# A nanobody against a helical face of phosphoserine phosphatase

An arginine on a helix of phosphoserine phosphatase stands out at this site, with four residues of the starting nanobody gathered around it. Structures and binding outcomes here are all predicted, not measured.

Target sequence: MHRISIVRRVEGGKEPAFSVASKLVTDDQLPAQLSRAHEIADGADVVLVPAPLARTTPKIVVMDVDSTFIEDEVIDLLAAEAGAAKKVAKVTEKAMRGELDFEESLRARVKTLKGLPEKVLDDVRAAVTPTGGAAELVSLVQSNGGRVGLVSGGFTQILAPLAEQFGITDYAANTLEISGGKVTGKVEGRVVDAKFKRRFLRQLCEDAGMPVEAAVAIGDGANDALMVQEAGLGIAFCPKPALAEVADATVSVRRLDAVWAAVTGRMN

Starting nanobody: QVQLVESGGGLVQVGGSLRLSCVVSGSISRISIMGWYRQAPGKRREMVADIFSIGEAAYAGSVKGRFTISRDNAKKTSYLQMNNVKPEDTGVYYCRLESRGAYWGQGTQVTVSS

The predicted pose of the binder on its target:
Amino acid sequence: MHRISIVRRVEGGKEPAFSVASKLVTDDQLPAQLSRAHEIADGADVVLVPAPLARTTPKIVVMDVDSTFIEDEVIDLLAAEAGAAKKVAKVTEKAMRGELDFEESLRARVKTLKGLPEKVLDDVRAAVTPTGGAAELVSLVQSNGGRVGLVSGGFTQILAPLAEQFGITDYAANTLEISGGKVTGKVEGRVVDAKFKRRFLRQLCEDAGMPVEAAVAIGDGANDALMVQEAGLGIAFCPKPALAEVADATVSVRRLDAVWAAVTGRMN
Amino acid sequence: QVQLVESGGGLVQVGGSLRLSCVVSGSISRISIMGWYRQAPGKRREMVADIFSIGEAAYAGSVKGRFTISRDNAKKTSYLQMNNVKPEDTGVYYCRLESRGAYWGQGTQVTVSS
Repeated sequence: MHRISIVRRVEGGKEPAFSVASKLVTDDQLPAQLSRAHEIADGADVVLVPAPLARTTPKIVVMDVDSTFIEDEVIDLLAAEAGAAKKVAKVTEKAMRGELDFEESLRARVKTLKGLPEKVLDDVRAAVTPTGGAAELVSLVQSNGGRVGLVSGGFTQILAPLAEQFGITDYAANTLEISGGKVTGKVEGRVVDAKFKRRFLRQLCEDAGMPVEAAVAIGDGANDALMVQEAGLGIAFCPKPALAEVADATVSVRRLDAVWAAVTGRMN
Repeated sequence: QVQLVESGGGLVQVGGSLRLSCVVSGSISRISIMGWYRQAPGKRREMVADIFSIGEAAYAGSVKGRFTISRDNAKKTSYLQMNNVKPEDTGVYYCRLESRGAYWGQGTQVTVSS
């Protein structure tokens, strides 16, 4: 039995901000019922949940952070504090022209932060806004015996306190090098790239004694592609086009508890 | 507090082998990453290899096929087996742990001589 869910935005500021309609279908029913769901959805999100996940609550949920678990791009908040917004924009333009690969782009953007006082990281932490439904999703997964993991191309100095606030102990991110109370403009240690995110997903599943087919992975961008493709259900959340093209489904409502609703067919 | 102690560095001839060890004291989270990094004089510290607690490893292209990382979770120890060493492998080798924070060892010198 698979689950077909339709997640629809509810306009007008009403609560809840979305609705879900879902049904369980057999393999024989699937082609016709999926086609029907796309007609009924009329542009709303259609999510096909595979059999292992359709019968239980999600026990493993791994998420990207920037523009997924939080509303913000942390590098942009840091660049603003450093007076480096224009420099970061130039690096982004080079990356979009293919002049920089992912790691080169990250290192170039971090270089613009050189000299930023470490205490400014407290201000950035305070400015970070969790995505709507983040607390609800984490609570629903954990209260049903599941685990949530966060894996980020952002920075552990920002992520670690946030993760602890939500009771999330399984997380990984890049590290800003700090010396003499200031950001040095370097990334310390390993860069978190798409391959690392996939390895993190595998690690969390293995530690939980579960196959990757039992996991939900959520991201928004190209560096989530390997993780999203590996998981039993890969969700592109309000995504950039590159991820939407390879994910199992898209959720376009800016609510993370919409992912719970899509998987379970229930709002809670 | 978490502390990391490297051992096994020293002088090795080109084409030879050397085994580095890193012992962690203190608490390690269940999802943790142990790694080896190296720094040649005047160069940036670079990743050599890392390994998740489940044993899934990754390697820098320059060492793939020659170096092997492993870990013993019960002993809180990582190992870097360095085979067929080259002059460019010379440097200070640092152990790193990522476990609710990032921790570095003091480093151990590896010198490859002809």

That arginine is the target's Arg199, and its helix also presents Phe196, Phe200 and Gln203. Numbering is sequential along each chain, so every target residue discussed is numbered above 140 and every binder residue below it. Each design modifies the template, the best design so far.

## 1. R96W

The binder's Arg96, in CDR3, hydrogen-bonds to the target's Thr175 and rests against Gly189. With R96W in place, predicted binding is far worse. No reliable pose emerges, but a rigid indole may be a poor replacement for a flexible, charged side chain against these loops.

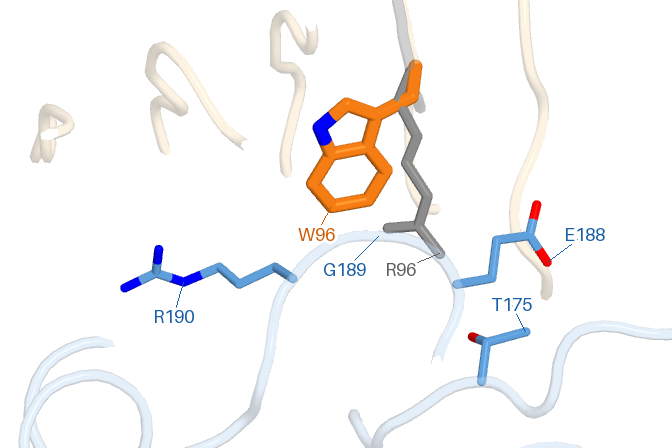
R96W overlaid on the template's pose near Thr175, Glu188, Gly189 and Arg190, with the old side chain gray, the new one orange and target residues blue. In every panel, a dashed line is a polar contact in that particular model; some don't hold up in repeat predictions, and the text doesn't count them.

## 2. A58W and R96T

Ala58 in CDR2 touches the target's Arg199, while Arg96 meets Thr175 and Gly189. After A58W and R96T, expected affinity is much lower. The complex is too uncertain to interpret. Losing Arg96 again is a plausible cause, though the bulk of Trp58 could also matter.

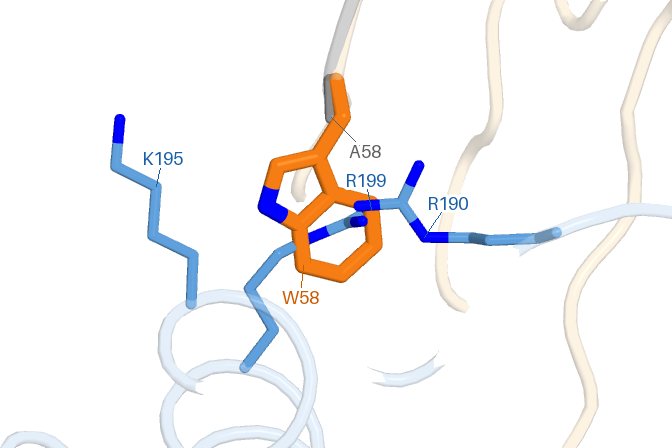
A58W overlaid on the template's pose near the target's Arg190, Lys195 and Arg199.

## 3. D50S and S53N

In CDR2, Asp50 forms a salt bridge with the target's Arg199, and Ser53 hydrogen-bonds to Gln203 through both side chain and backbone. All told, the D50S/S53N variant is predicted to bind far more weakly. It has no dependable pose. Serine cannot balance the arginine's charge and asparagine needs more room, but their effects cannot be separated.

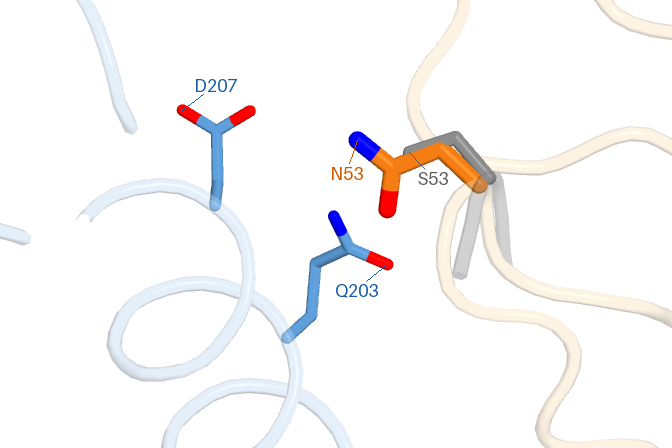
S53N overlaid on the template's pose near the target's Gln203 and Asp207.

## 4. I54M and A58D

Ile54 in CDR2 lies against the target's Gln203 and Glu206, and Ala58 against Arg199. According to the model, I54M with A58D likely enhances binding, and this design becomes the template.

Met54 keeps the backbone hydrogen bond to Gln203 and touches Glu206 and Asp207. Asp58 adds a salt bridge to Lys195, and Arg96 gains one to Glu188, while Ser53 loses its hydrogen bonds. An acid suits this basic end of the helix, although neither substitution is tested alone.

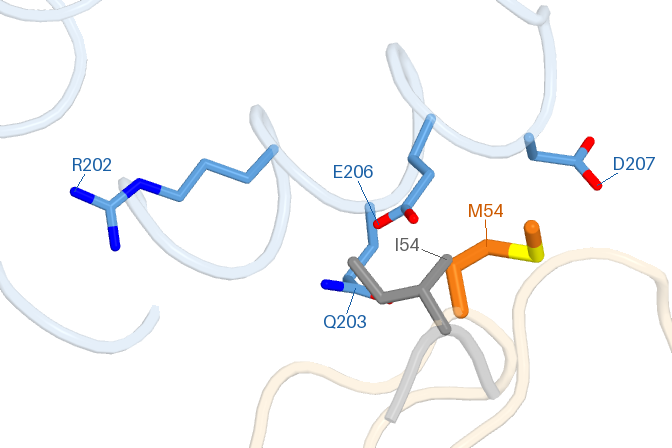
I54M beside the target's Arg202, Gln203, Glu206 and Asp207.

## 5. I31N and M54I

Ile31 in CDR1 nestles among the target's Asp170, Gln203, Leu204 and Asp207; Met54 meets Glu206 and Asp207. Against the template, I31N with M54I ranks far lower for predicted binding.

Asn31 hydrogen-bonds to Asp170 but leaves Leu204 and Asp207. Ile54 lies along Arg202, Gln203 and Glu206. Ser53 recovers its hydrogen bonds, while Arg96 loses its salt bridge. The new polar contact at position 31 may not repay the lost nonpolar packing.

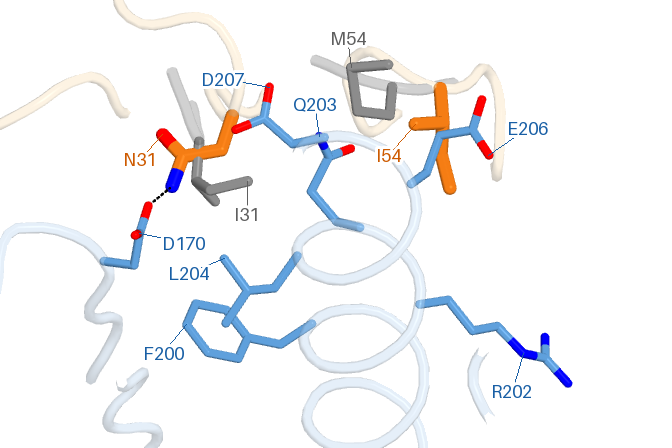
I31N and M54I with the target's Asp170, Phe200, Arg202, Gln203, Leu204, Glu206 and Asp207.

## 6. S53P

The template's Ser53 only grazes the target's Gln203. With S53P, the binder plausibly binds better in the prediction, and proline is carried forward.

Pro53 sits against Gln203, and neighboring Met54 shifts its contact from Asp207 to Arg202. Since the serine's hydrogen bonds were already gone, proline probably costs little while adding surface and stiffening CDR2.

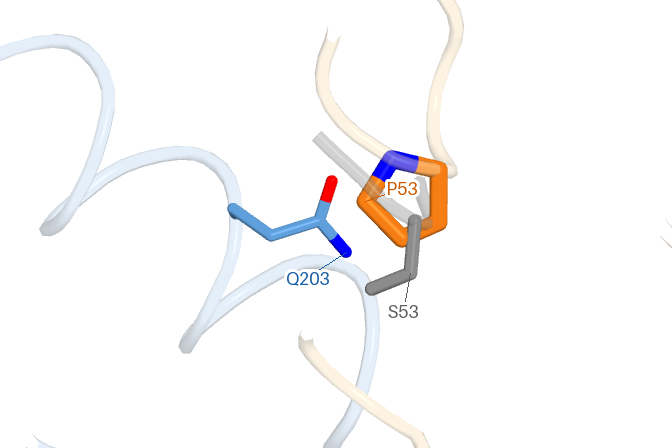
S53P beside the target's Gln203.

## 7. F52Y and R96K

Phe52 in CDR2 contacts the target's Phe196, Arg199, Phe200 and Gln203; Arg96 pairs with Glu188 and touches Gly189. After F52Y and R96K, computed affinity falls sharply.

No trustworthy pose is found. Tyrosine may force a hydroxyl into a largely nonpolar spot, while lysine keeps the charge but lacks arginine's broad hydrogen-bonding head. Either could be responsible.

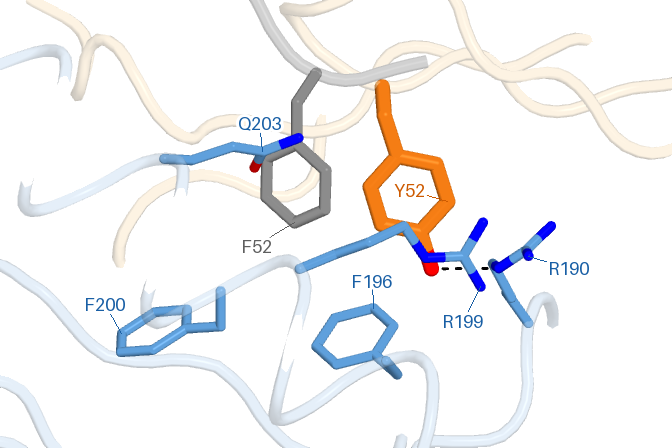
F52Y overlaid on the template's pose near the target's Arg190, Phe196, Arg199, Phe200 and Gln203.

## 8. I31N and M54I

This pair is now made on the Pro53 template, where Ile31 keeps the same neighbors and Met54 touches the target's Arg202, Gln203 and Glu206. Overall, the variant is expected to bind much more weakly.

Ile54 reproduces the methionine's contacts. Asn31 hydrogen-bonds to Asp170 and Gln203 but loses Leu204, and the binder's Arg96 again parts from Glu188. This points toward position 31 without isolating it.

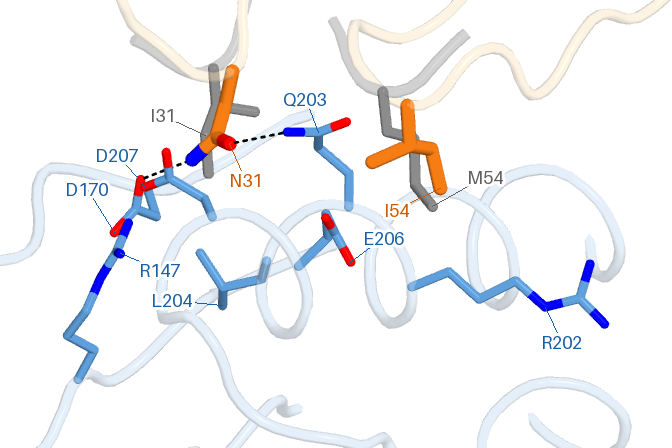
I31N and M54I with the target's Arg147, Asp170, Arg202, Gln203, Leu204, Glu206 and Asp207.

## 9. I31N and M54V

Ile31, beside the target's Leu204, again becomes asparagine, while Met54, spanning Arg202 to Glu206, becomes valine. The model suggests that I31N with M54V greatly diminishes binding.

Asn31 trades all the isoleucine's contacts for a hydrogen bond to the backbone of Thr169. Val54 retains Gln203 and Glu206, and the binder's Glu56 switches its salt bridge from Arg202 to Arg199. Every Asn31 design loses Leu204, suggesting that this patch prefers a hydrophobic partner, though each also puts a branched residue at 54.

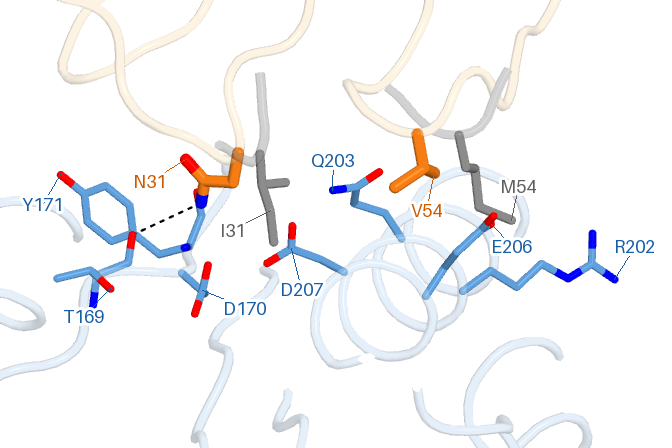
M54V and I31N with the target's Thr169, Asp170, Tyr171, Arg202, Gln203, Glu206 and Asp207.

## 10. M54N and R100Q

Met54 lies along the target's Arg202, Gln203 and Glu206, and Arg100 in CDR3 leans on Thr169. Compared with the template, M54N with R100Q ranks higher for predicted binding, and both are kept.

Asn54 preserves the backbone bond to Gln203 and touches Glu206, while Gln100 just brushes Thr169 and Tyr171. The contacts do not explain the gain. A polar residue may simply suit the charged surroundings of position 54.

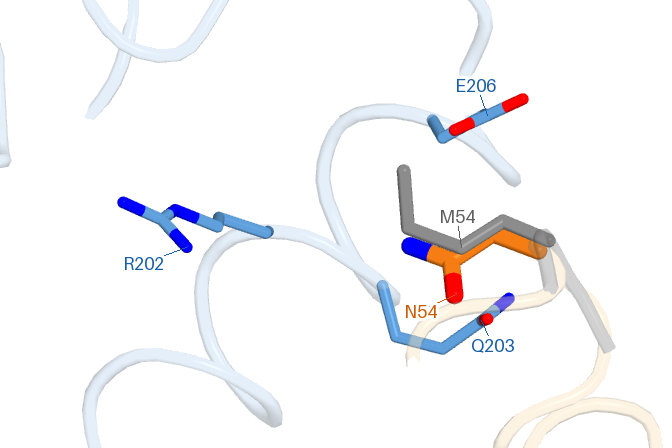
M54N beside the target's Arg202, Gln203 and Glu206.

## 11. D50E and D58V

The binder's Asp50 and Asp58 form salt bridges with the target's Arg199 and Lys195, respectively. With D50E and D58V, modelled binding is worse.

The longer Glu50 pairs with Arg190 instead, and Val58 merely rests on Arg199. Phe52 also loses contact with Phe200. Both original salt bridges are gone, which suggests that the placement of an acid matters as well as its charge.

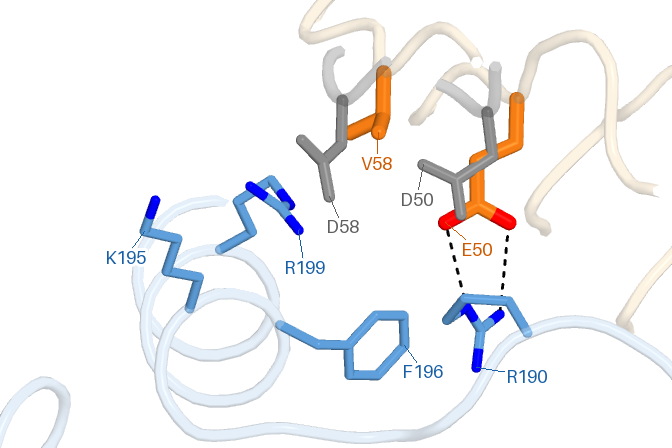
D50E and D58V with the target's Arg190, Lys195, Phe196 and Arg199.

## 12. I51Y and D58A

Ile51 in CDR2 scarcely reaches the target's Arg199, while Asp58 pairs with Lys195. After I51Y and D58A, predicted affinity is far lower.

The pose is unresolved. Alanine cannot keep the salt bridge, but the starting design docks with Ala58, so the bulky tyrosine may be the greater problem.

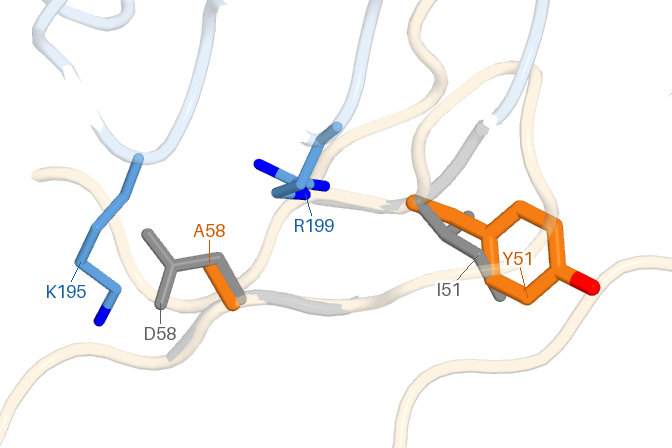
D58A and I51Y overlaid on the template's pose near the target's Lys195 and Arg199.

## 13. R30W and A102S

Arg30 in CDR1 bridges the target's Asp170 and Asp207, despite the like charge of nearby Arg147. Ala102 in CDR3 hardly touches Glu188. On balance, the R30W/A102S variant is computed to bind more weakly.

Trp30 only packs against Asp170, and Ile31 slips from Gln203 and Leu204. Ser102 hydrogen-bonds to Glu188, but Arg96 loses its salt bridge there. The lost charge pairs probably outweigh the new bond.

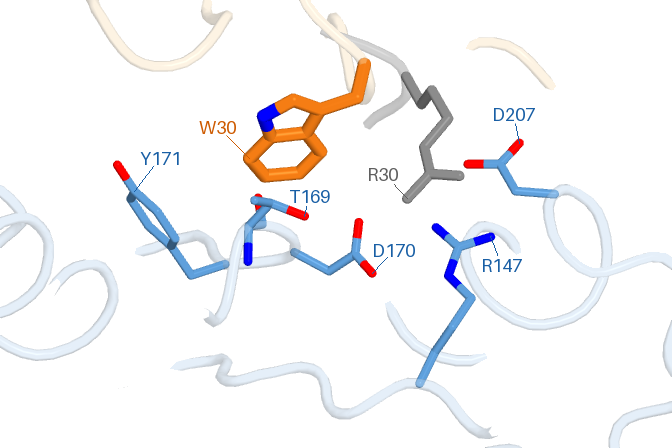
R30W with the target's Arg147, Thr169, Asp170, Tyr171 and Asp207.

## 14. I51F

Ile51, at the fringe of the target's Arg199, changes alone here. In the model, I51F likely diminishes binding severely.

No credible pose shows why. This position usually faces the nanobody's core, so an aromatic ring, whether phenylalanine or tyrosine, may distort CDR2.

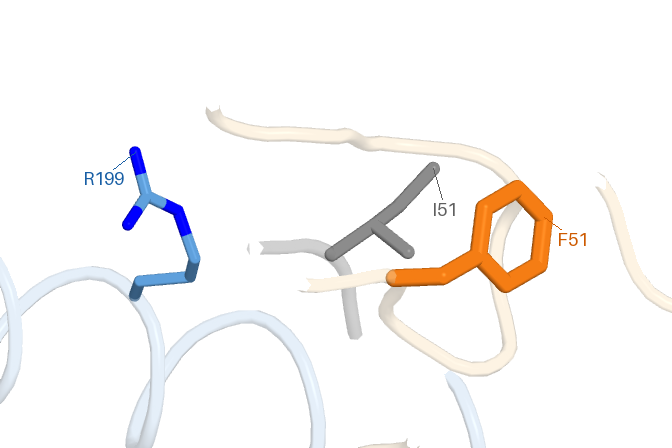
I51F overlaid on the template's pose near the target's Arg199.

## What the target wants

Design 10 is the best overall, carrying S53P, I54N, A58D and R100Q relative to the start. Its predicted binding is far better, and its modelled interface is confident.

Final sequence: QVQLVESGGGLVQVGGSLRLSCVVSGSISRISIMGWYRQAPGKRREMVADIFPNGEADYAGSVKGRFTISRDNAKKTSYLQMNNVKPEDTGVYYCRLESQGAYWGQGTQVTVSS

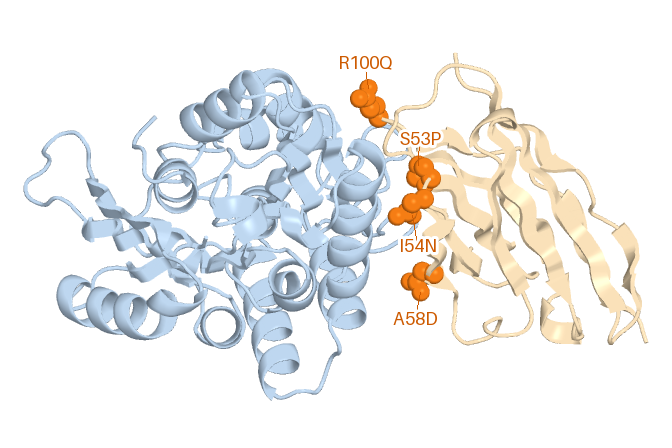
The final complex, with the target pale blue, the binder pale orange and side chains that differ from the start as orange spheres.

The predictions favor a hydrophobic center ringed by matched charges. The binder's Phe52 and Ile33 cover the target's Phe196, Phe52 and Ile31 share Phe200, and Ile31 reaches Leu204. Proline suits position 53 against Gln203. Position 54 keeps its backbone bond to Gln203 with every side chain tried, and the best design has asparagine there.

Around this center, the binder's acids Asp50, Glu56, Asp58 and Glu98 meet the target's Arg199, Arg202, Lys195 and Arg190, respectively. The binder's Arg30 pairs with Asp170 and Asp207, and Arg96 with Glu188. Framework residues Tyr37 and Trp104 help hold the loop from Glu188 to Arg190.

The clearest predicted liabilities are aromatics at 51 and replacing Arg96. Asparagine at 31, tyrosine at 52, and changes to Arg30, Asp50 or Asp58 also look unfavorable, though these appear only alongside other substitutions.